# Side-chain swaps in a minibinder against a Pseudokineococcus STAS domain protein

A helical methionine, lying between a glutamate and a leucine, was the most distinctive residue of the site on the target, a STAS domain-containing protein from Pseudokineococcus. The binder was a 63-residue minibinder that met it with two helices. All structures and effects came from computational prediction, and none was measured.

Target sequence: MDGTPRGHDVERPAGRVQALPDERLLVLEGDVDLSAVETFDRSTSDDLAWVRSIDVSGVSFVDTQGLGLLLRVAAPRGRDAPTDRPALLGASPQVQQLLEMLGVDALFEMRAVPGDDGAAADELRPPA

Starting binder: SREELKEEIRKLHKELDERIARFRKEVSEGKLRPEEQKEIKEELREQFREIMELYEELMKMEN

Computed backbone of the complex, before any changes:
């Protein structure tokens, strides 16, 4: 069984959820579906109340399983501290549309990813 | 049991994701009027809420 792997297409691996506790951050990448969420749950069993930001700028695809993970971050705050919503960084139009479709977009503060070009952040509000 | 509840949750997610994919296709093909889109969105939101309620039940069965 030496099937030729498609090593040149490694940018399509299963999705990944990465905890960065020192930054109070989760980073989601790739296809965030059941497989990615279950892998994360097997390796990290803590509640997610410590999370302040979720970087989804690297997400290629998300389904309702991936969305459920985001809600595990947001739901405790939405009932007890509605003014302290987690930031959702770099959400694509597809991610935003799924949140709006399911009526949960208000649980997050949508933000651009803080990048190497800090000047761009100052230009996010065009003149009226 | 916890495992049976987990399996039910997975099934409901799959069904919901399939309904969402179908909805997106119908919208992109112009097959749904705005009122039909609103009705389907309400149904999708209700299904998602039911799933989240099952997650709450699962957490209560932690032990």

That methionine, Met101, formed a nonpolar patch on the target with Leu67, Leu71, Leu98 and Leu102. Binder residues Ile20 and Phe23 on the first helix, and Leu44, Phe48 and Met52 on the second, covered it. Nearby, binder His13 and Asp17 hydrogen-bonded to target Thr64, and binder Arg10 formed a salt bridge with target Glu38. Every swap below was made in the binder, and each variant was compared with the best design so far.

## p.Leu16Ile, p.Ile20Ala and p.Phe48Val

Leu16 rested against target Thr64, Ile20 against Leu98, Met101 and Leu102, and Phe48 against Leu67, Leu71 and Leu102. The variant was predicted to bind far more weakly, and no reliable complex emerged. Shrinking two central side chains probably left the nonpolar patch poorly covered, although the swaps could not be judged separately.

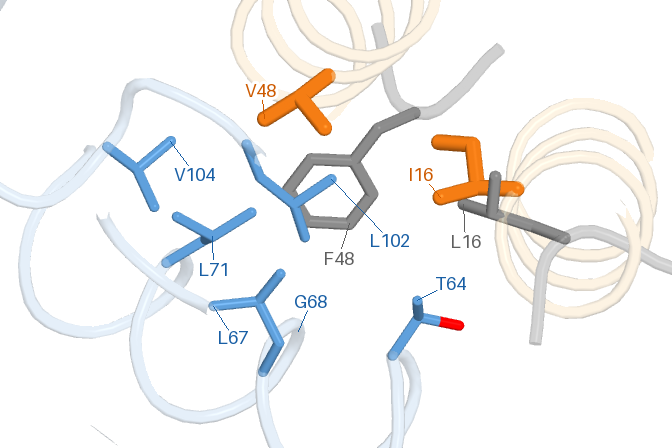
Swaps p.Phe48Val and p.Leu16Ile near target Thr64, Leu67, Leu71 and Leu102, with old side chains gray, new ones orange and target residues blue. Each close-up shows one of several predicted models, with close polar atoms joined by dashes; the discussion ignores those that don't recur across predictions.

## p.Asp17Gly and p.Leu44Phe

Asp17 lay beside the like-charged target Asp63 and hydrogen-bonded to Thr64, including its backbone, while Leu44 touched Met101. The pair was computed to be strongly unfavorable, leaving the binder's placement uncertain. Glycine has no side chain for those bonds and tends to loosen helices, and the phenylalanine ring may also have fitted poorly.

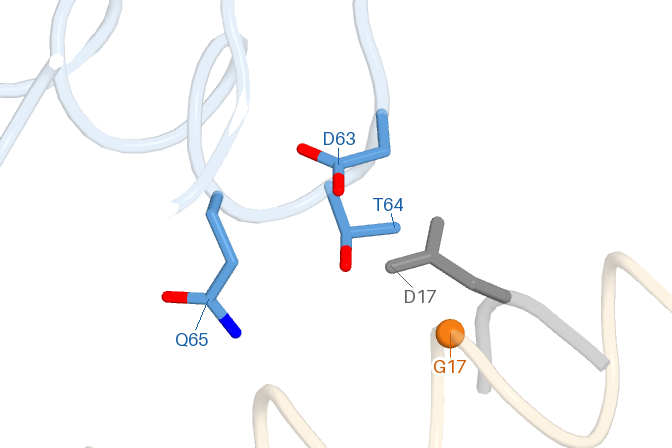
Swap p.Asp17Gly beside target Asp63, Thr64 and Gln65.

## p.Asp17Gln, p.Arg45Gln and p.Met52Leu

Asp17 was bonded to target Thr64, and Met52 touched Leu71. Arg45 hydrogen-bonded to the backbone of target Glu100 and Met101 and lay against Leu102 and Gly103. This combination was expected to reduce affinity greatly, and it gave no trustworthy binding geometry. Glutamine is longer than aspartate and shorter than arginine, so both polar anchors may have been misaligned.

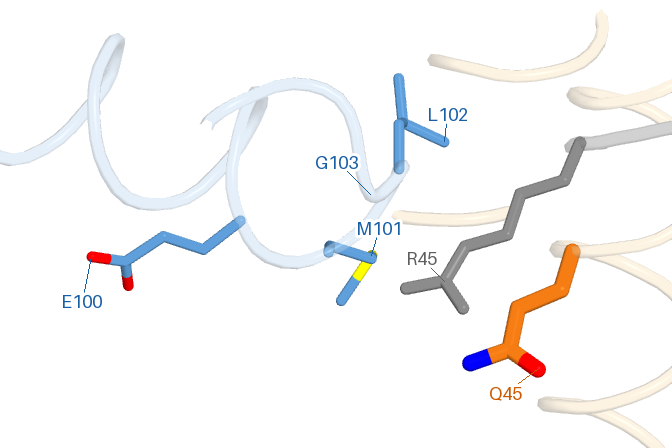
Swap p.Arg45Gln beside target Glu100, Met101, Leu102 and Gly103.

## p.Glu7Arg, p.Leu44Met and p.Met59Ala

Leu44 touched target Met101, whereas Glu7 on the first helix and Met59 on the second had no lasting target contact. The variant was predicted to bind better and became the best design so far, carrying all three swaps forward. Met44 still touched Met101, and Arg7 and Ala59 stayed clear of the target. The contacts did not explain the gain.

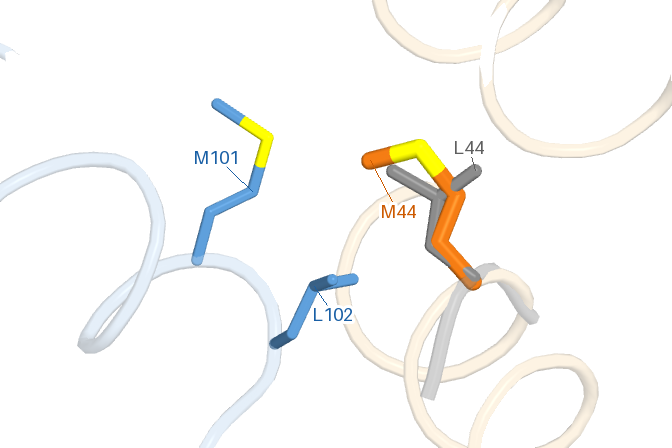
Swap p.Leu44Met beside target Met101 and Leu102.

## p.Phe23Leu, p.Arg24Leu and p.Met52Leu

Phe23 leaned on target Met101 and Met52 on Leu71, while Arg24 only grazed Gln94, Gln97, Leu98 and Met101. The swaps were predicted to weaken binding sharply. Neither Leu23 nor Leu24 held a target contact, although Leu52 kept Leu71 and reached Arg79 and Leu107. Uncovering one side of Met101 was a plausible cause.

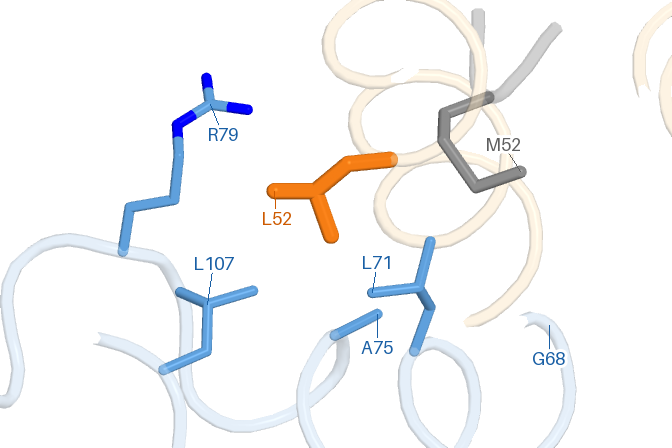
Swap p.Met52Leu near target Leu71, Ala75, Arg79 and Leu107.

## p.Asp17Asn and p.Lys41Arg

Asp17 was bonded to target Thr64 close to the negative charge of Asp63, and Lys41, on the second helix, brushed Met101. The variant was predicted to bind worse. Asn17 kept the hydrogen bonds without the like-charge pairing, and Arg41 settled against Met101, so the contacts offered no clear explanation. One possibility was that a charged carboxylate accepts those bonds more strongly than a neutral amide.

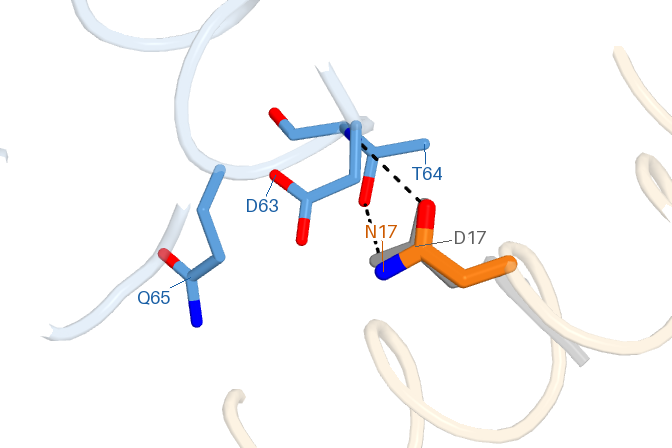
Swap p.Asp17Asn beside target Asp63, Thr64 and Gln65.

## p.Met44His and p.Phe48His

Met44 touched target Met101, and Phe48 spanned Leu67, Leu71, Leu102 and Val104. A large drop in affinity was expected for the double swap. His44 merely skimmed Met101 and Leu102, and His48 retained only Leu71 and Leu102. New backbone hydrogen bonds, between binder Arg10 and target Gln65 and between binder His13 and target Thr64, apparently could not offset placing polar rings on a nonpolar surface.

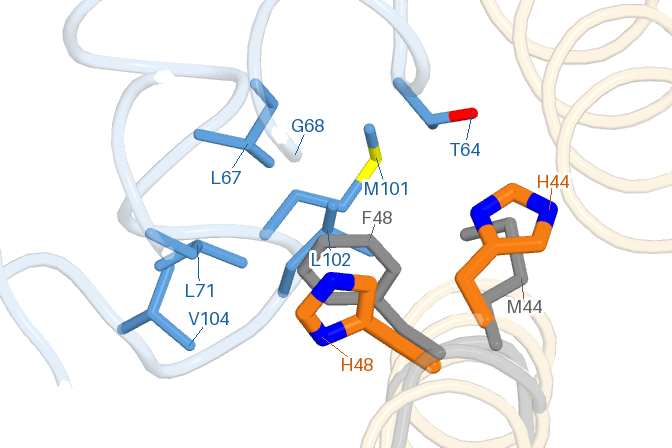
Swaps p.Phe48His and p.Met44His near target Leu67, Leu71, Met101, Leu102 and Val104.

## p.Leu16Phe and p.Phe48His

Leu16 sat against target Thr64, and Phe48 lay among Leu67, Leu71, Leu102 and Val104. The variant was predicted to bind much worse, with no dependable docked arrangement. Histidine at position 48 again seemed ill-suited to the leucines, and the bulkier Phe16 may have crowded Thr64.

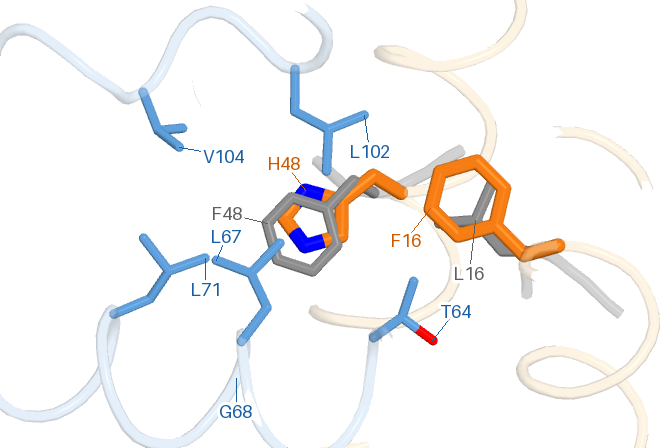
Swaps p.Phe48His and p.Leu16Phe near target Thr64, Leu67, Leu71 and Leu102.

## p.Arg10Phe and p.Phe48Val

In the best design so far, Arg10 lay along target Leu34 and Phe48 covered the leucine cluster. These swaps were computed to be unfavorable. Phe10 touched Leu34 and Gln65, but Val48 reached only Leu102. Elsewhere, binder His13 gained a backbone hydrogen bond with target Thr64, Met52 met target Ala75, and Tyr55 met target Gly68. Valine was probably too short to span the cluster, though losing the charge of Arg10 could also have mattered.

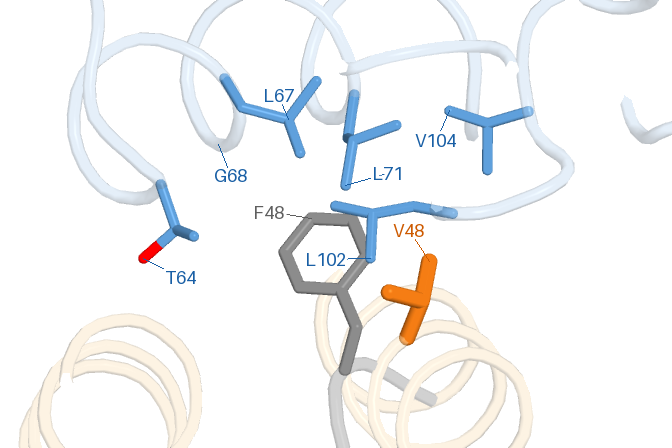
Swap p.Phe48Val near target Leu67, Leu71, Leu102 and Val104.

## p.Arg10Trp and p.Asp17Lys

Arg10 touched target Leu34, and Asp17 was bonded to Thr64 next to Asp63. The variant was predicted to bind much more weakly, and its position on the target was unresolved. Lysine might in principle pair with Asp63, but it cannot accept hydrogen bonds as aspartate does. That loss or the bulk of Trp10 may have been responsible.

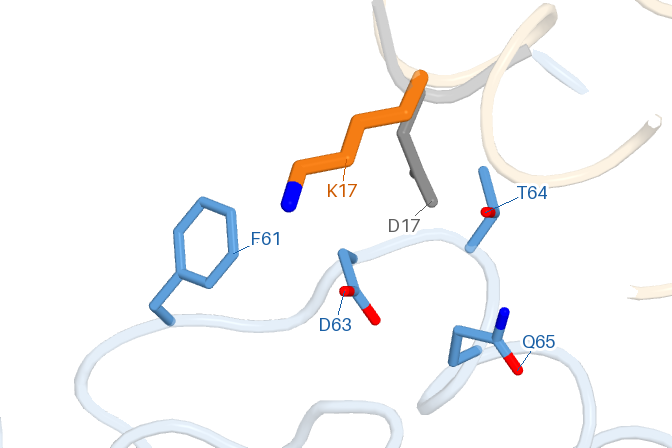
Swap p.Asp17Lys near target Phe61, Asp63, Thr64 and Gln65.

## p.Ile20Val and p.Lys41Ala

Ile20 contacted target Leu98, Met101 and Leu102, while Lys41 was at the fringe of Met101. Shortening both was expected to reduce affinity. Val20 kept Leu98 and Met101 but lost Leu102, and Ala41 remained marginal. The result suggested that even one missing carbon at position 20 loosened the fit, although that swap was not isolated.

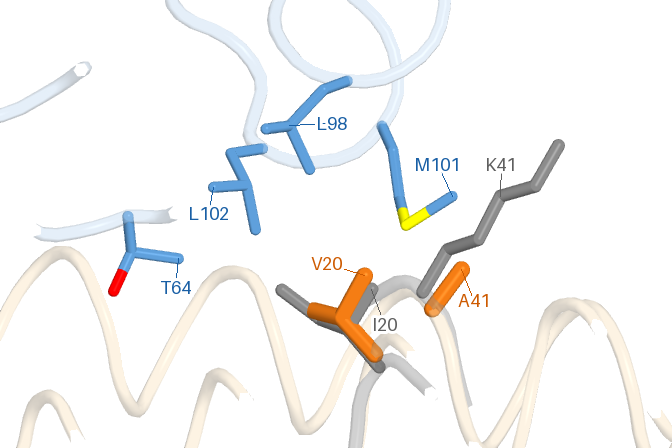
Swaps p.Ile20Val and p.Lys41Ala near target Leu98, Met101 and Leu102.

## p.Ile20Tyr, p.Arg45Trp and p.Met52Val

Ile20 lay against target Leu98, Met101 and Leu102, Arg45 was bonded to the backbone of Glu100 and Met101, and Met52 touched Leu71. The set was computed to be highly unfavorable and yielded no credible complex. Tyrosine may have overfilled the space that isoleucine occupied, and tryptophan lacks the guanidinium group with which arginine can engage backbone carbonyls at a helix end.

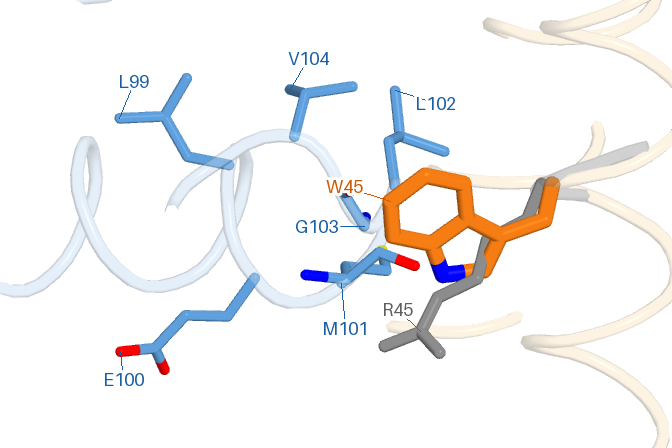
Swap p.Arg45Trp, overlaid on the earlier design's pose, near target Glu100, Met101, Leu102 and Gly103.

## p.Arg10Asn, p.Asp17Asn and p.Arg24Pro

Arg10 touched target Leu34, Asp17 was bonded to Thr64, and Arg24 lightly met Gln94, Gln97, Leu98 and Met101. The variant was predicted to bind far worse. Asn10 traded Leu34 for a hydrogen bond to Gln65, Asn17 kept the Thr64 bonds, and Pro24 had no stable contact. Binder Phe23 lost Met101, and a like-charge pairing of binder Glu62 with target Asp46 disappeared. Proline probably distorted the first helix, displacing the neighboring Phe23.

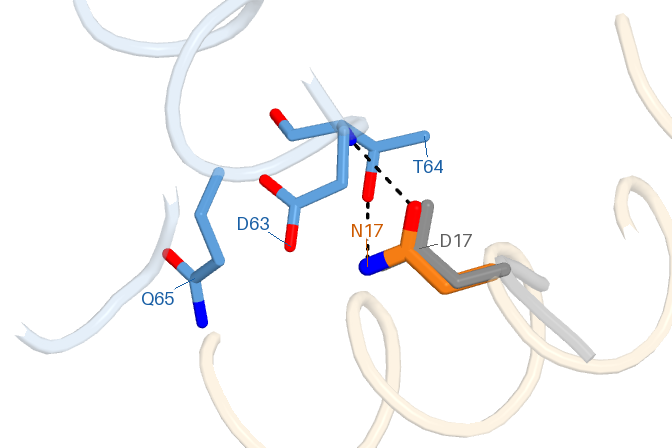
Swap p.Asp17Asn beside target Asp63, Thr64 and Gln65.

## p.Lys11Arg and p.Lys25Arg

Neither of these first-helix lysines held a contact with the target. The swaps were computed to be essentially neutral, and the best design so far was retained. Both arginines likewise stayed off the target, so little change was unsurprising for swaps that preserved charge outside the interface.

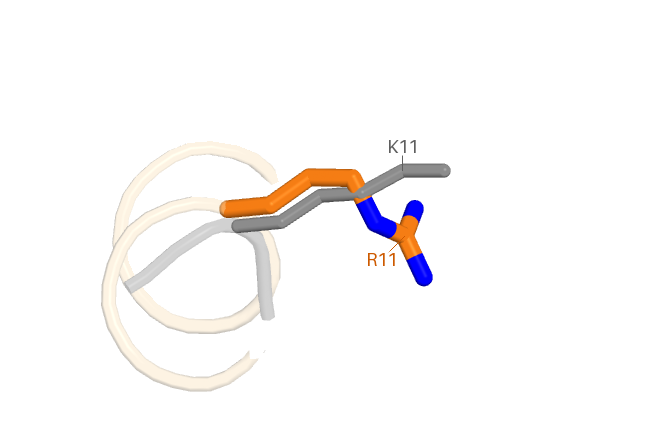
Swap p.Lys11Arg, with no target residue near enough to be drawn.

## p.Ile20Met, p.Phe23Gly and p.Phe48Val

Ile20 and Phe23 both touched target Met101, Ile20 also met Leu98 and Leu102, and Phe48 covered the leucine cluster. The changes were predicted to weaken binding greatly. Met20 and Gly23 both lost Met101, and Val48 kept only Leu102.

The binder also shifted. Its Met52 reached target Ala75 and Leu107, and its Tyr55 reached Leu71, but His13 lost its bond to Thr64, and Asp17 lost both Asp63 and the Thr64 backbone. Removing the two aromatic rings probably let the helices slide off their polar anchors.

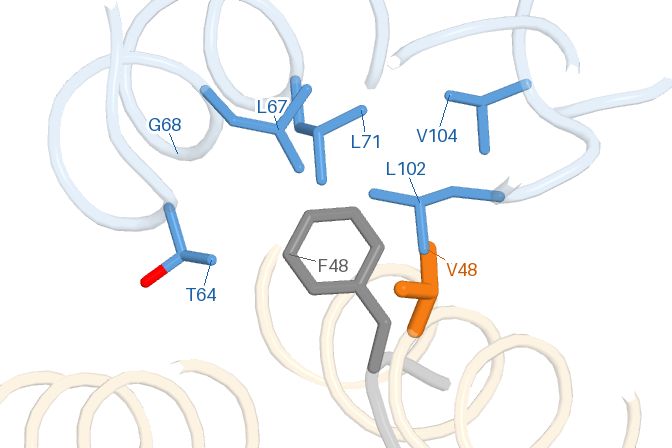
Swap p.Phe48Val near target Thr64, Leu67, Leu71 and Leu102.

## p.Tyr55Asp and p.Glu57Lys

Both positions lay late in the second helix. Tyr55, initially hydrogen-bonded to target Gln65, by now only grazed it, and Glu57 had no persistent contact. The variant was predicted to bind more tightly and became the best design so far, with both swaps carried forward. Neither Asp55 nor Lys57 engaged the target, so their contacts left the gain unexplained. In this design binder Ala59 touched target Arg77, and Phe48 touched Thor64's side of the cluster instead of Val104.

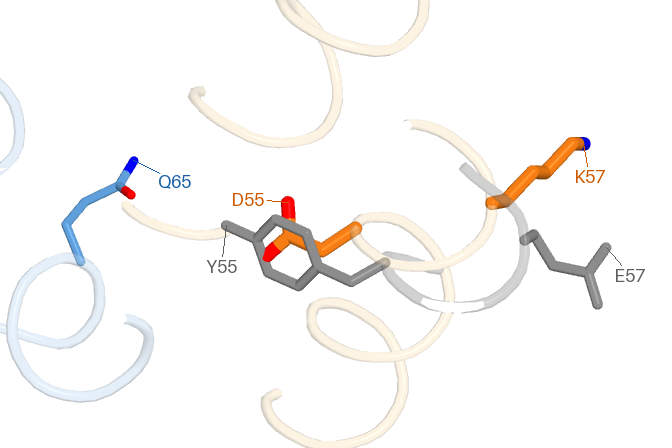
Swaps p.Tyr55Asp and p.Glu57Lys near target Gln65.

## p.Met52Leu and p.Ala59Leu

Met52 rested on target Leu71 and Ala59 on the loop residue Arg77. Predicted binding was about unchanged, and the swaps were not kept. Leu52 preserved the Leu71 contact, while Leu59 left Arg77 and just brushed Asp46. Leucine thus seemed an adequate nonpolar partner for Leu71, suggesting that the earlier losses involving p.Met52Leu came mainly from its companion swaps.

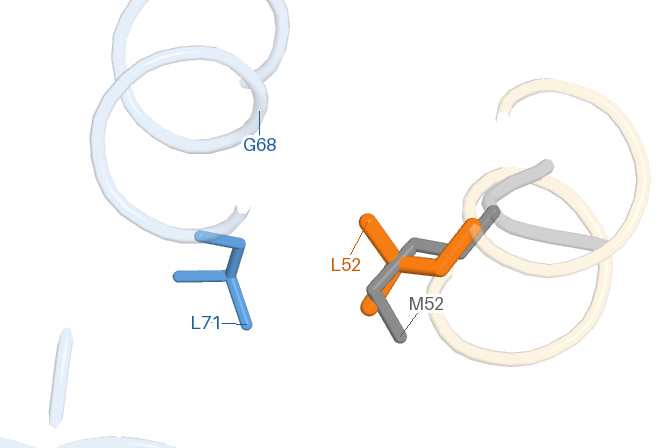
Swap p.Met52Leu beside target Gly68 and Leu71.

## p.Arg24Phe, p.Phe48Met and p.Met52Ser

Arg24 skimmed target Gln94, Leu98 and Met101, Phe48 contacted Thr64, Leu67, Leu71 and Leu102, and Met52 touched Leu71. The variant was predicted to bind more weakly. Phe24 gained contact with Gln97 and Met101, but Met48 lost Leu67, and the small, polar Ser52 hardly reached Leu71. Thinner coverage of the leucines likely outweighed the added ring at the rim.

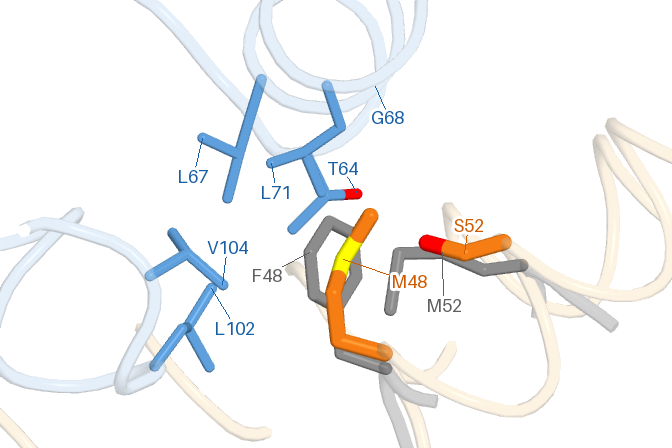
Swaps p.Phe48Met and p.Met52Ser near target Leu67, Leu71 and Leu102.

## p.Met44Leu, p.Gln47Met and p.Ala59Met

On the second helix, Met44 touched target Met101, Gln47 had no regular partner, and Ala59 touched Arg77. The combination was computed to be roughly neutral and was not adopted. Leu44 kept Met101, Met47 stayed clear, and Met59 only grazed Arg72. Restoring the starting residues at positions 44 and 59 at no evident cost suggested that neither Met44 nor Ala59 was essential here.

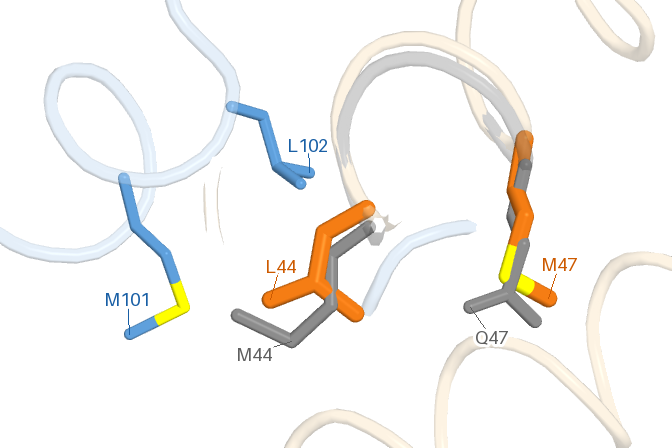
Swaps p.Met44Leu and p.Gln47Met near target Met101 and Leu102.

## The final design and the target's preferences

The best design overall carried p.Glu7Arg, p.Leu44Met, p.Tyr55Asp, p.Glu57Lys and p.Met59Ala. It was predicted to bind far better than the starting design, with a confidently modelled interface. Its central contacts were largely those of the start, including the salt bridge between binder Arg10 and target Glu38.

Final binder: SREELKREIRKLHKELDERIARFRKEVSEGKLRPEEQKEIKEEMREQFREIMELDEKLAKMEN

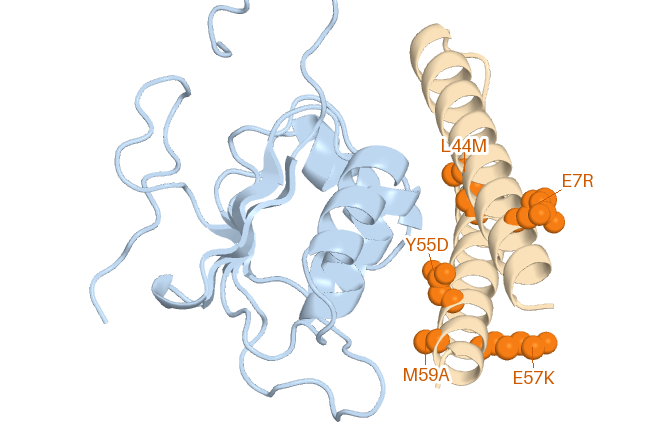
The whole final complex, with the target pale blue, the binder pale orange and side chains that differ from the start as orange spheres.

Because swaps always came in groups, preferences at single positions remained inferences. The predictions favored close nonpolar coverage of the target's methionine and leucines: binder Phe48 across Leu67, Leu71 and Leu102, Ile20 against Leu98, Met101 and Leu102, and Phe23 against Met101. Methionine or leucine served at binder positions 44 and 52. Around that core, the predictions favored keeping His13, Leu16 and Asp17 at target Thr64, despite the nearby Asp63, along with Arg45 at the backbone of Glu100 and Met101 and Arg10 at Leu34 and Glu38.

The predicted gains came from variants that preserved these residues and changed the periphery. The predictions disfavored smaller or polar side chains over the nonpolar patch, a bulky ring at position 20, any tested replacement of Asp17 or Arg45, and glycine or proline within the first helix.